The target is a KTSC domain-containing protein from Microlunatus, possibly just one domain of it.

Target sequence: MPRERDGLPAMRRVESSSIRAVGYDSEHARLVIDFAGGGRYVYYGVPPSAYRELLAAESIGRHVNSVIKPRYPSESLNS

Starting nanobody (VHH), numbered sequentially along the chain: QVQLQESGGGLVQAGGSLRLSCAASGNIRSFRNMGWYRQAPGKEREFVAAILESGSTHYADSVKGRFTISRDNAKNTVYLQMNSLKPEDTAVYYCASLSFAYWGQGTQVTVSS

Co-folded model of the target and the binder:
């Protein structure tokens, strides 16, 4: 987990059974995902094009599992 | 601005080892989250390993147990120790700052059978 960071990006709700919301910080290439089952995760090194692909996916949940998780390291932001 | 310089690549026989280094200069924030990616000819660049500010490390499934990422904060340097190398590991290896999505010029690793 980051020890000190700028504020989290604005979150936007998405239509998915597994994902409640996503947010993207283009300045630091960070993608934040709130999962419907609980838990918030930050994914590092995510370029803007990968975020745009996620938003355009037919299934955001499937795209996270098959594309985002294997490509980008992450940490839990649990409160 | 950040600059990343990879070194340590070369030609090695299958089963051998190499240690890659990535020296970085410039904005110190660029060293908080670091990683390695690789690209073989005709293929897309793929994730290899990362070391995060928290100290946690992450690896692609294809390299787990064979590759180890580490860093020396005093030298602003990240290392990738590559053991039990296979021909499939042949690629240009890129050091990356994950905080700003910057990559270095790359270093060639070639594993011969």
């Amino acid at each position: 987990m980051p020890r000190e960071r700028d504020g989290l990006p604005a979150m936007r709700r998405v239509e998915s059974s597994s994902i409640r919301a996503v947010g993207y910080d283009s300045e630091h290439a960070r993608l934040v995902i709130d999962f419907a089952g609980g838990g918030r995760y930050v994914y590092y090194g995510v370029p803007p094009s990968a975020y745009r692909e996620l938003l355009a996916a037919e299934s955001i949940g499937r795209h996270v599992n098959s594309v985002i998780k294997p490509r980008y390291p992450s940490e839990s932001l649990n409160s | 601005q950040v600059q990343l310089q990879e070194s340590g690549g070369g030609l090695v026989q299958a089963g051998g080892s190499l240690r890659l280094s990535c020296a970085a200069s410039g904005n110190i924030r660029s060293f908080r989250n670091m990683g390695w990616y690789r690209q073989a000819p005709g293929k897309e660049r793929e994730f290899v390993a990362a070391i995060l500010e928290s100290g946690s490390t992450h690896y692609a499934d294809s390299v787990k147990g064979r590759f180890t990422i580490s860093r020396d904060n005093a030298k602003n340097t990240v290392y990738l120790q590559m053991n039990s190398l296979k021909p499939e590991d042949t690629a240009v290896y890129y050091c990356a700052s994950l905080s700003f999505a910057y990559w270095g010029q790359g270093t060639q690793v070639t594993v011969s059978s």

Every structure here is computed, and every verdict on binding is a prediction drawn from a modelled interface, not a measurement.

## Positions 32 and 98

Q: The first variant puts lysine in place of the binder's Arg32 and valine in place of its Leu98. Arg32, in CDR1, has no lasting target contact. Leu98, in CDR3, rests against the target's Tyr44 and shares a backbone-to-backbone hydrogen bond with its Gly45. What happens?

A: Predicted binding is greatly reduced, and the model finds no reliable placement for the binder. Shorter, branched valine may fit Tyr44 poorly, though the two mutations cannot be judged separately. The starting sequence remains the working design.

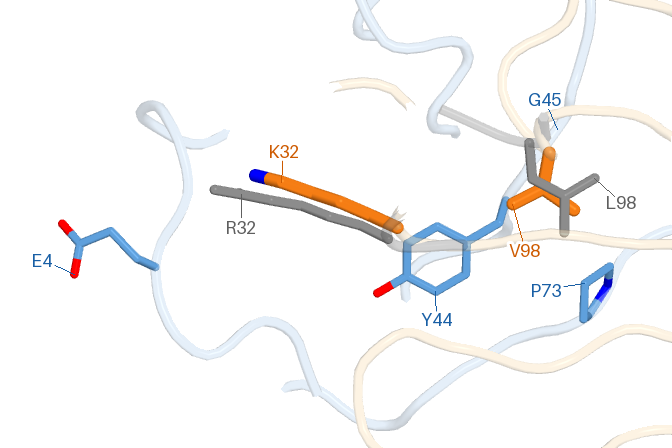
Valine at 98 and lysine at 32, overlaid on the earlier pose with Glu4, Tyr44, Gly45 and Pro73; old side chains are gray, new ones orange and target residues blue. Only one of the repeated predictions is pictured each time, with dashes for its possible hydrogen bonds; the text follows the consensus of the predictions, so the two can differ.

## Phenylalanine at 58

Q: His58, in the binder's CDR2, lies against Pro73 in a target loop. How does phenylalanine fare in its place?

A: It underperforms in silico, with no dependable pose. Aromatic rings often pack well on proline, so the larger ring or the loss of histidine's polar nitrogens may be responsible.

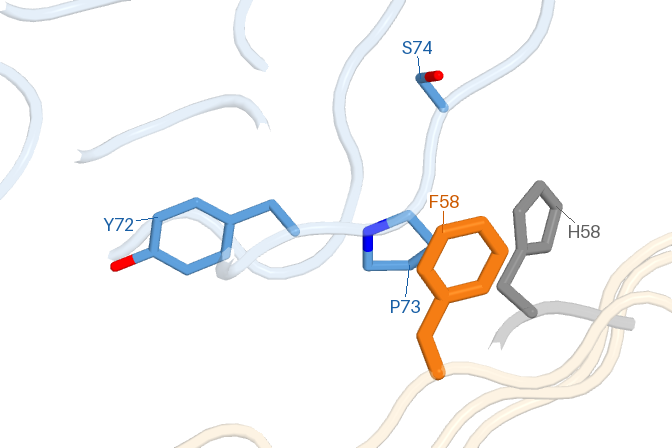
Phenylalanine in place of His58, with the target's Tyr72, Pro73 and Ser74.

## Glutamine at 52

Q: Leu52, also in CDR2, touches the target's Tyr44, Pro73 and Glu75. What does glutamine in its place do?

A: The modelled interaction gets weaker, and the binder's position becomes uncertain. A polar amide is probably a poor substitute for leucine against the tyrosine and proline rings.

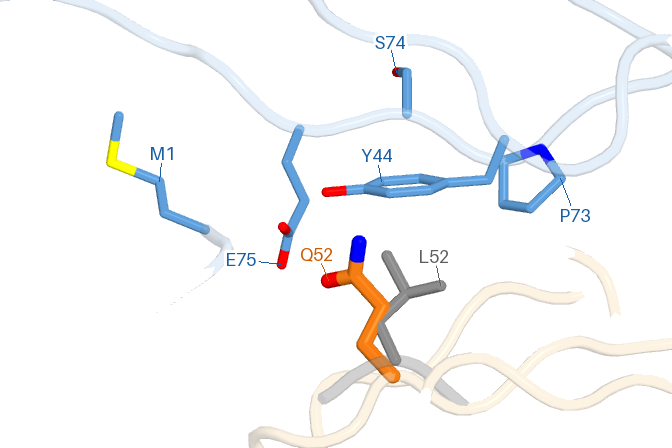
Glutamine in place of Leu52, overlaid on the earlier pose with the target's Tyr44, Pro73 and Glu75.

## Positions 58 and 98

Q: What about serine in place of His58 together with glutamine in place of Leu98? The original residues sit against the target's Pro73 and Tyr44, respectively.

A: This variant comes out behind in the prediction and cannot be placed with confidence. Both mutations plausibly give up packing surface, but their shares of the loss are unknown.

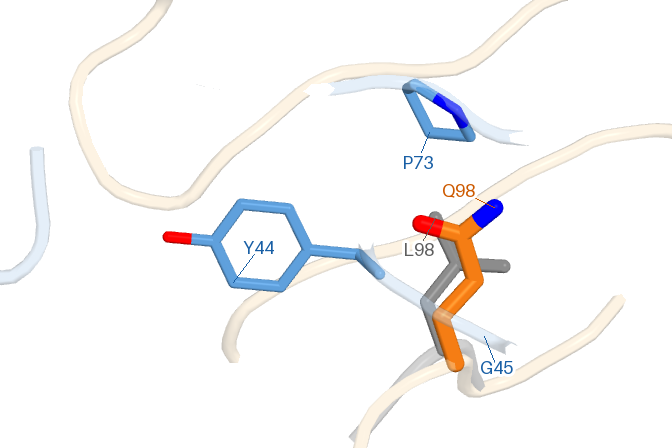
Glutamine in place of Leu98, overlaid on the earlier pose with the target's Tyr44, Gly45 and Pro73.

## Serine at 98

Q: Suppose the only mutation is serine in place of Leu98, the residue that meets the target's Tyr44 and Gly45. What follows?

A: By the model, the variant is far less likely to bind, and no trustworthy pose emerges. Serine has the same backbone atoms to offer Gly45, so the leucine side chain seems to matter, perhaps by covering Tyr44 and steadying that hydrogen bond.

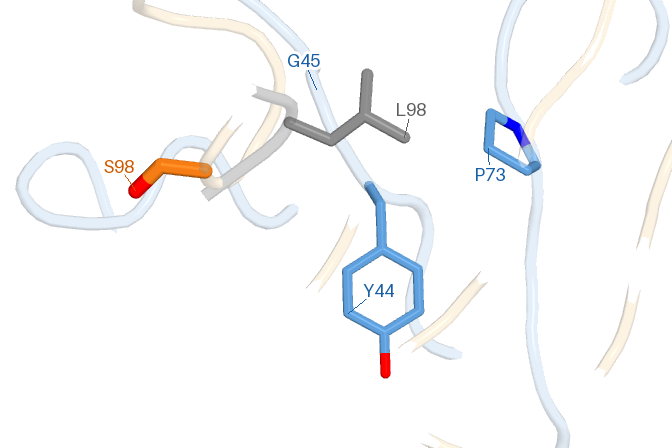
Serine in place of Leu98, overlaid on the earlier pose with the target's Tyr44, Gly45 and Pro73.

## Positions 53 and 101

Q: Here tryptophan goes in place of Glu53 in CDR2, and leucine in place of Ala101 in CDR3. Glu53 has no persistent target contact, and Ala101 only grazes the target's Ala29. What is the effect?

A: Predicted binding is improved, and both mutations enter the working design. Leu101 settles against the target's Ala29, Gly45 and Pro47, while Trp53 just brushes its Met1 and Pro2. Leucine filling out a nonpolar patch is a plausible explanation, but neither mutation is tested alone.

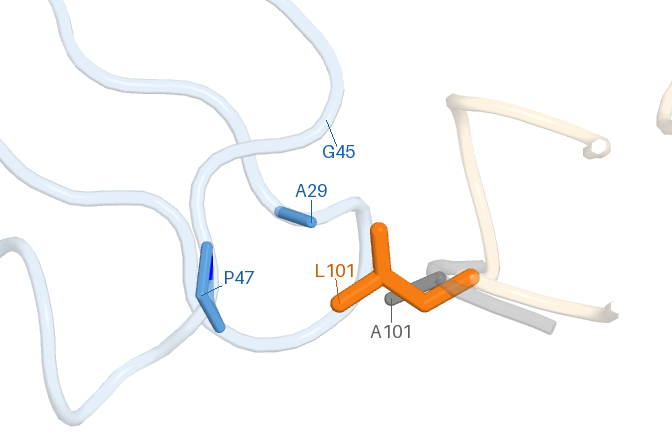
Leucine in place of Ala101, with the target's Ala29, Gly45 and Pro47.

## Asparagine at 58

Q: In the current working design, His58 touches the target's Pro73 and also hydrogen-bonds to the backbone of its Ser74. How does asparagine do in its place?

A: It outperforms histidine in silico and is carried forward. Asn58 keeps both interactions, while the binder's Leu98 loses a contact with Pro73. The contacts do not explain the gain; the compact amide may simply make the hydrogen bond with better geometry.

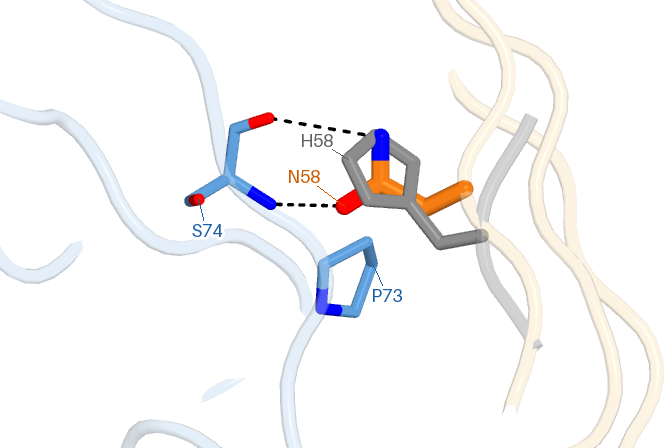
Asparagine in place of His58, with the target's Pro73 and Ser74.

## Positions 50 and 98

Q: Ala50, in CDR2, sits against the target's Pro73, and Leu98 against its Tyr44 and Gly45. What comes of phenylalanine in place of Ala50 and histidine in place of Leu98?

A: The modelled interaction gets much weaker, leaving no credible pose. Phenylalanine may crowd Pro73, and histidine may be too polar for leucine's spot. Either or both could be at fault.

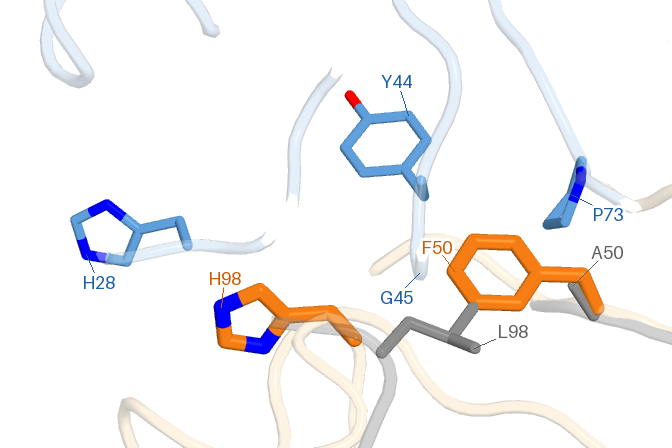
Phenylalanine at 50 and histidine at 98, overlaid on the earlier pose with the target's His28, Tyr44, Gly45 and Pro73.

## Aspartate at 58

Q: Asn58 meets the target's Pro73 and the backbone of Ser74. What does the similarly shaped aspartate do in its place?

A: It falls far behind in the prediction, and the pose is no longer reliable. Unlike histidine and asparagine, aspartate's side chain cannot donate a hydrogen bond. It also brings negative charge toward the stretch carrying the target's Glu75. Both differences could contribute.

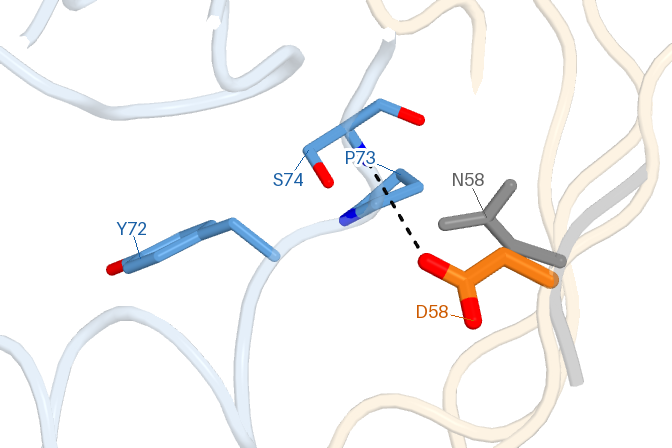
Aspartate in place of Asn58, with the target's Tyr72, Pro73 and Ser74.

## Aspartate at 99

Q: Ser99, in CDR3, only skims the target's Glu27, His28 and Ala29. What happens with aspartate in its place?

A: Predicted binding is greatly improved, and Asp99 joins the working design. It lies against His28 and forms a salt bridge with Arg30 on a target strand. The gain likely comes from turning a marginal contact into a well-placed pair of opposite charges.

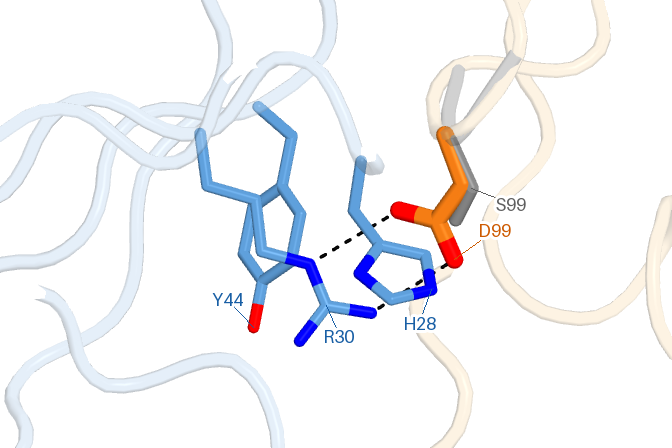
Aspartate in place of Ser99, with the target's His28, Arg30 and Tyr44.

## Isoleucine at 33

Q: Asn33, in CDR1, rests on the target's Tyr44. How does isoleucine in its place compare?

A: The variant is less likely to bind, by the model. Ile33 still touches Tyr44 and Leu98 regains Pro73, but the binder's Ser54 loses its hydrogen bond to the target's Glu75, and Asp99 loses its packing on His28. The branched, nonpolar side chain may nudge neighbouring loops out of position.

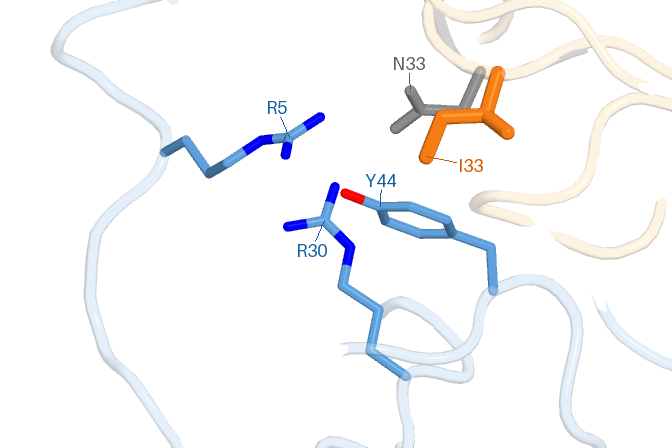
Isoleucine in place of Asn33, with the target's Arg5, Arg30 and Tyr44.

## Positions 98 and 99

Q: Consider arginine in place of Leu98 with glutamate in place of Asp99. Leu98 covers the target's Tyr44 and Gly45, while Asp99 engages its His28 and Arg30. What is the result?

A: The pair underperforms badly in silico, with no convincing placement. Arginine puts charge on a packing site, and glutamate moves the acid farther out. This variant alone cannot apportion the loss.

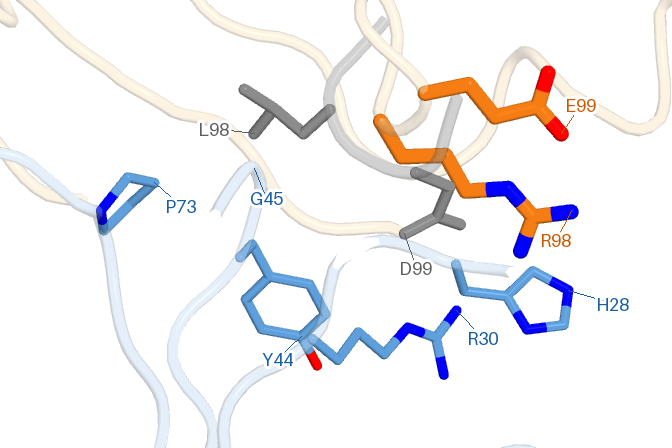
Arginine at 98 and glutamate at 99, overlaid on the earlier pose with the target's His28, Arg30, Tyr44 and Gly45.

## Valine at 52

Q: Leu52 now touches the target's Tyr44 and Glu75. What does valine in its place do?

A: Predicted binding is reduced. Val52 keeps Tyr44 but no longer reaches Glu75, and the binder's framework Phe47 loses contact with the target's Arg71. Taken with the glutamine variant, this suggests the position needs leucine's length as well as its nonpolar character.

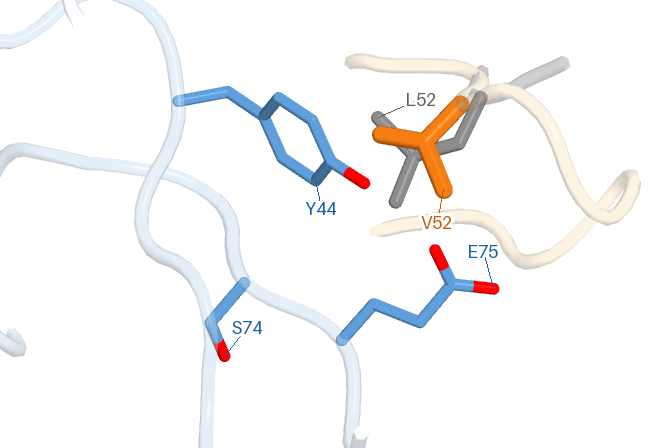
Valine in place of Leu52, with the target's Tyr44, Ser74 and Glu75.

## Glutamate at 99

Q: What if glutamate goes in place of Asp99, the partner of the target's His28 and Arg30, with nothing else changed?

A: The modelled interaction gets weaker. Glu99 makes only glancing contact with Glu27, His28 and Ala29, and the salt bridge is gone. The charge is the same, so the extra methylene probably misplaces the carboxylate. The drop is smaller than with arginine at 98 added, which suggests that arginine carries its own cost.

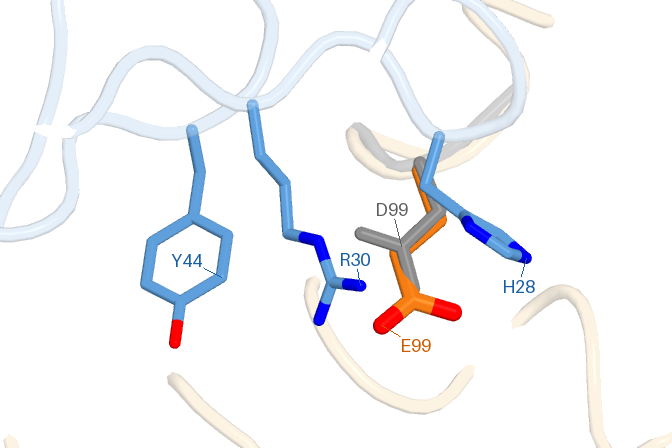
Glutamate in place of Asp99, with the target's His28, Arg30 and Tyr44.

## Valine at 33

Q: How does the binder respond to valine in place of Asn33, which lies against the target's Tyr44?

A: It comes out behind in the prediction. Val33 retains the Tyr44 contact and Leu98 picks up Pro73, but the binder's Arg32 now sits near the target's Arg30, where the positive charges may repel. Valine and isoleucine share a nonpolar, branched shape, so asparagine's polarity or geometry may help arrange the loop.

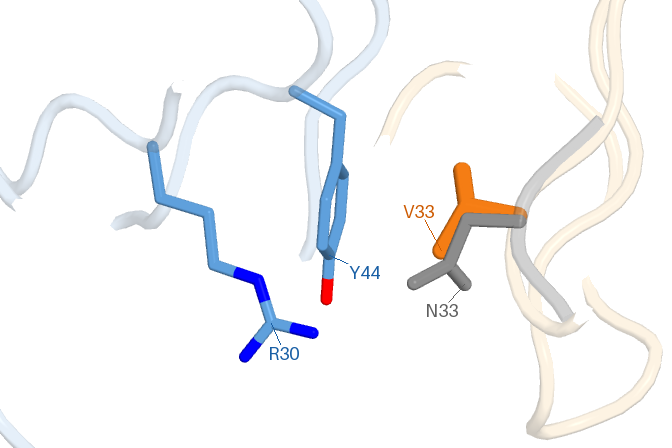
Valine in place of Asn33, with the target's Arg30 and Tyr44.

## Asparagine at 54

Q: Ser54, in CDR2, hydrogen-bonds to the target's Glu75. What changes with asparagine in its place?

A: The model rates this variant less likely to bind. Asn54 keeps the bond and the binder's Trp53 adds one to Glu75, yet Leu98 loses its backbone bond with Gly45. The longer side chain may shift the binder, gaining a bond at the edge at the expense of a more important one.

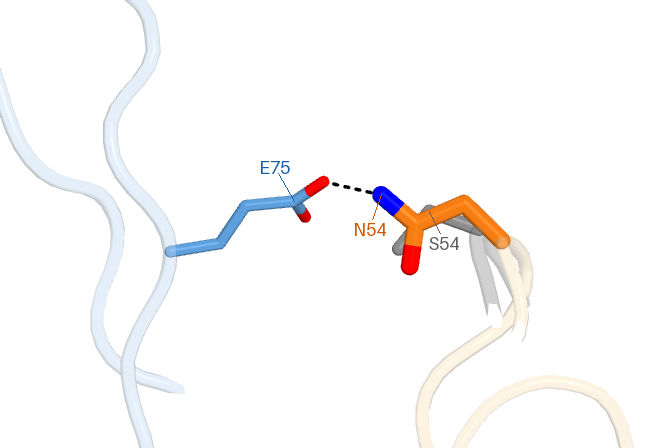
Asparagine in place of Ser54, with the target's Glu75.

## Alanine at 58

Q: What does alanine do in place of Asn58, which touches the target's Pro73 and hydrogen-bonds to the Ser74 backbone?

A: Predicted binding is sharply reduced. Ala58 still touches Pro73, but the hydrogen bond disappears and the binder adopts a different pose. That bond probably helps fix the binder's orientation, which would also fit the phenylalanine result.

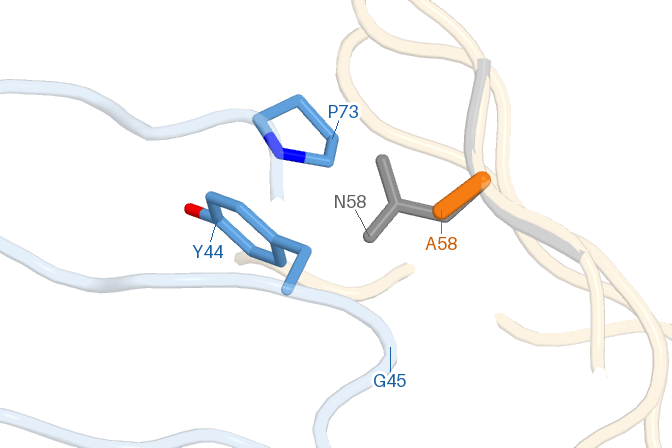
Alanine in place of Asn58, with the earlier binder overlaid on the new pose and the target's Tyr44, Gly45 and Pro73.

## What the target asks of a binder

The best design overall carries Trp53, Asn58, Asp99 and Leu101. It comes out far ahead of the start in the prediction, with a confidently modelled interface.

Final sequence: QVQLQESGGGLVQAGGSLRLSCAASGNIRSFRNMGWYRQAPGKEREFVAAILWSGSTNYADSVKGRFTISRDNAKNTVYLQMNSLKPEDTAVYYCASLDFLYWGQGTQVTVSS

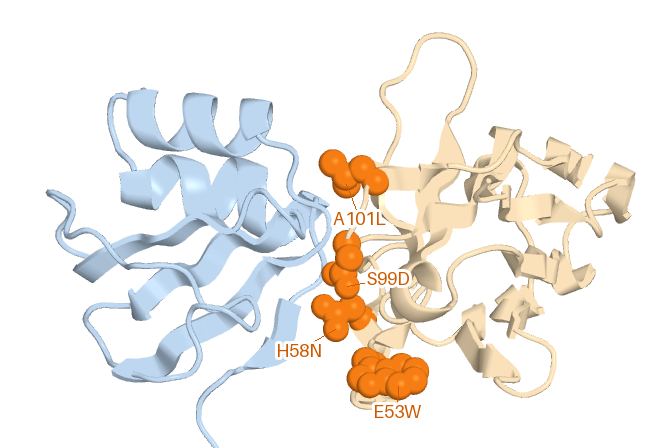
The whole final complex, with the target pale blue, the binder pale orange and the side chains that differ from the start as orange spheres.

Around the target's Tyr44, the predictions favor leucines at binder positions 52 and 98, with Leu98 also bonding to the Gly45 backbone, and asparagine at 33. They favor a short acid at 99 to pair with the target's Arg30, and neutral hydrogen-bonding residues toward its Ser74 and Glu75: asparagine at 58 and serine at 54.

Leu101 covers the target's Ala29, Gly45 and Pro47, though its benefit is not separated from that of Trp53. The binder's Ala50 meets Pro73 and is changed only in a pair. Never varied are its Phe100 against His28, Phe47 against Arg71 and Pro73, and Tyr37, which hydrogen-bonds to the Arg71 backbone.

The predictions argue against replacing Leu98, shortening Leu52 or making it polar, putting branched nonpolar residues at 33, lengthening 54 or 99, and placing an acid or a nonpolar side chain at 58. On this surface, reach and geometry appear to matter as much as chemical class.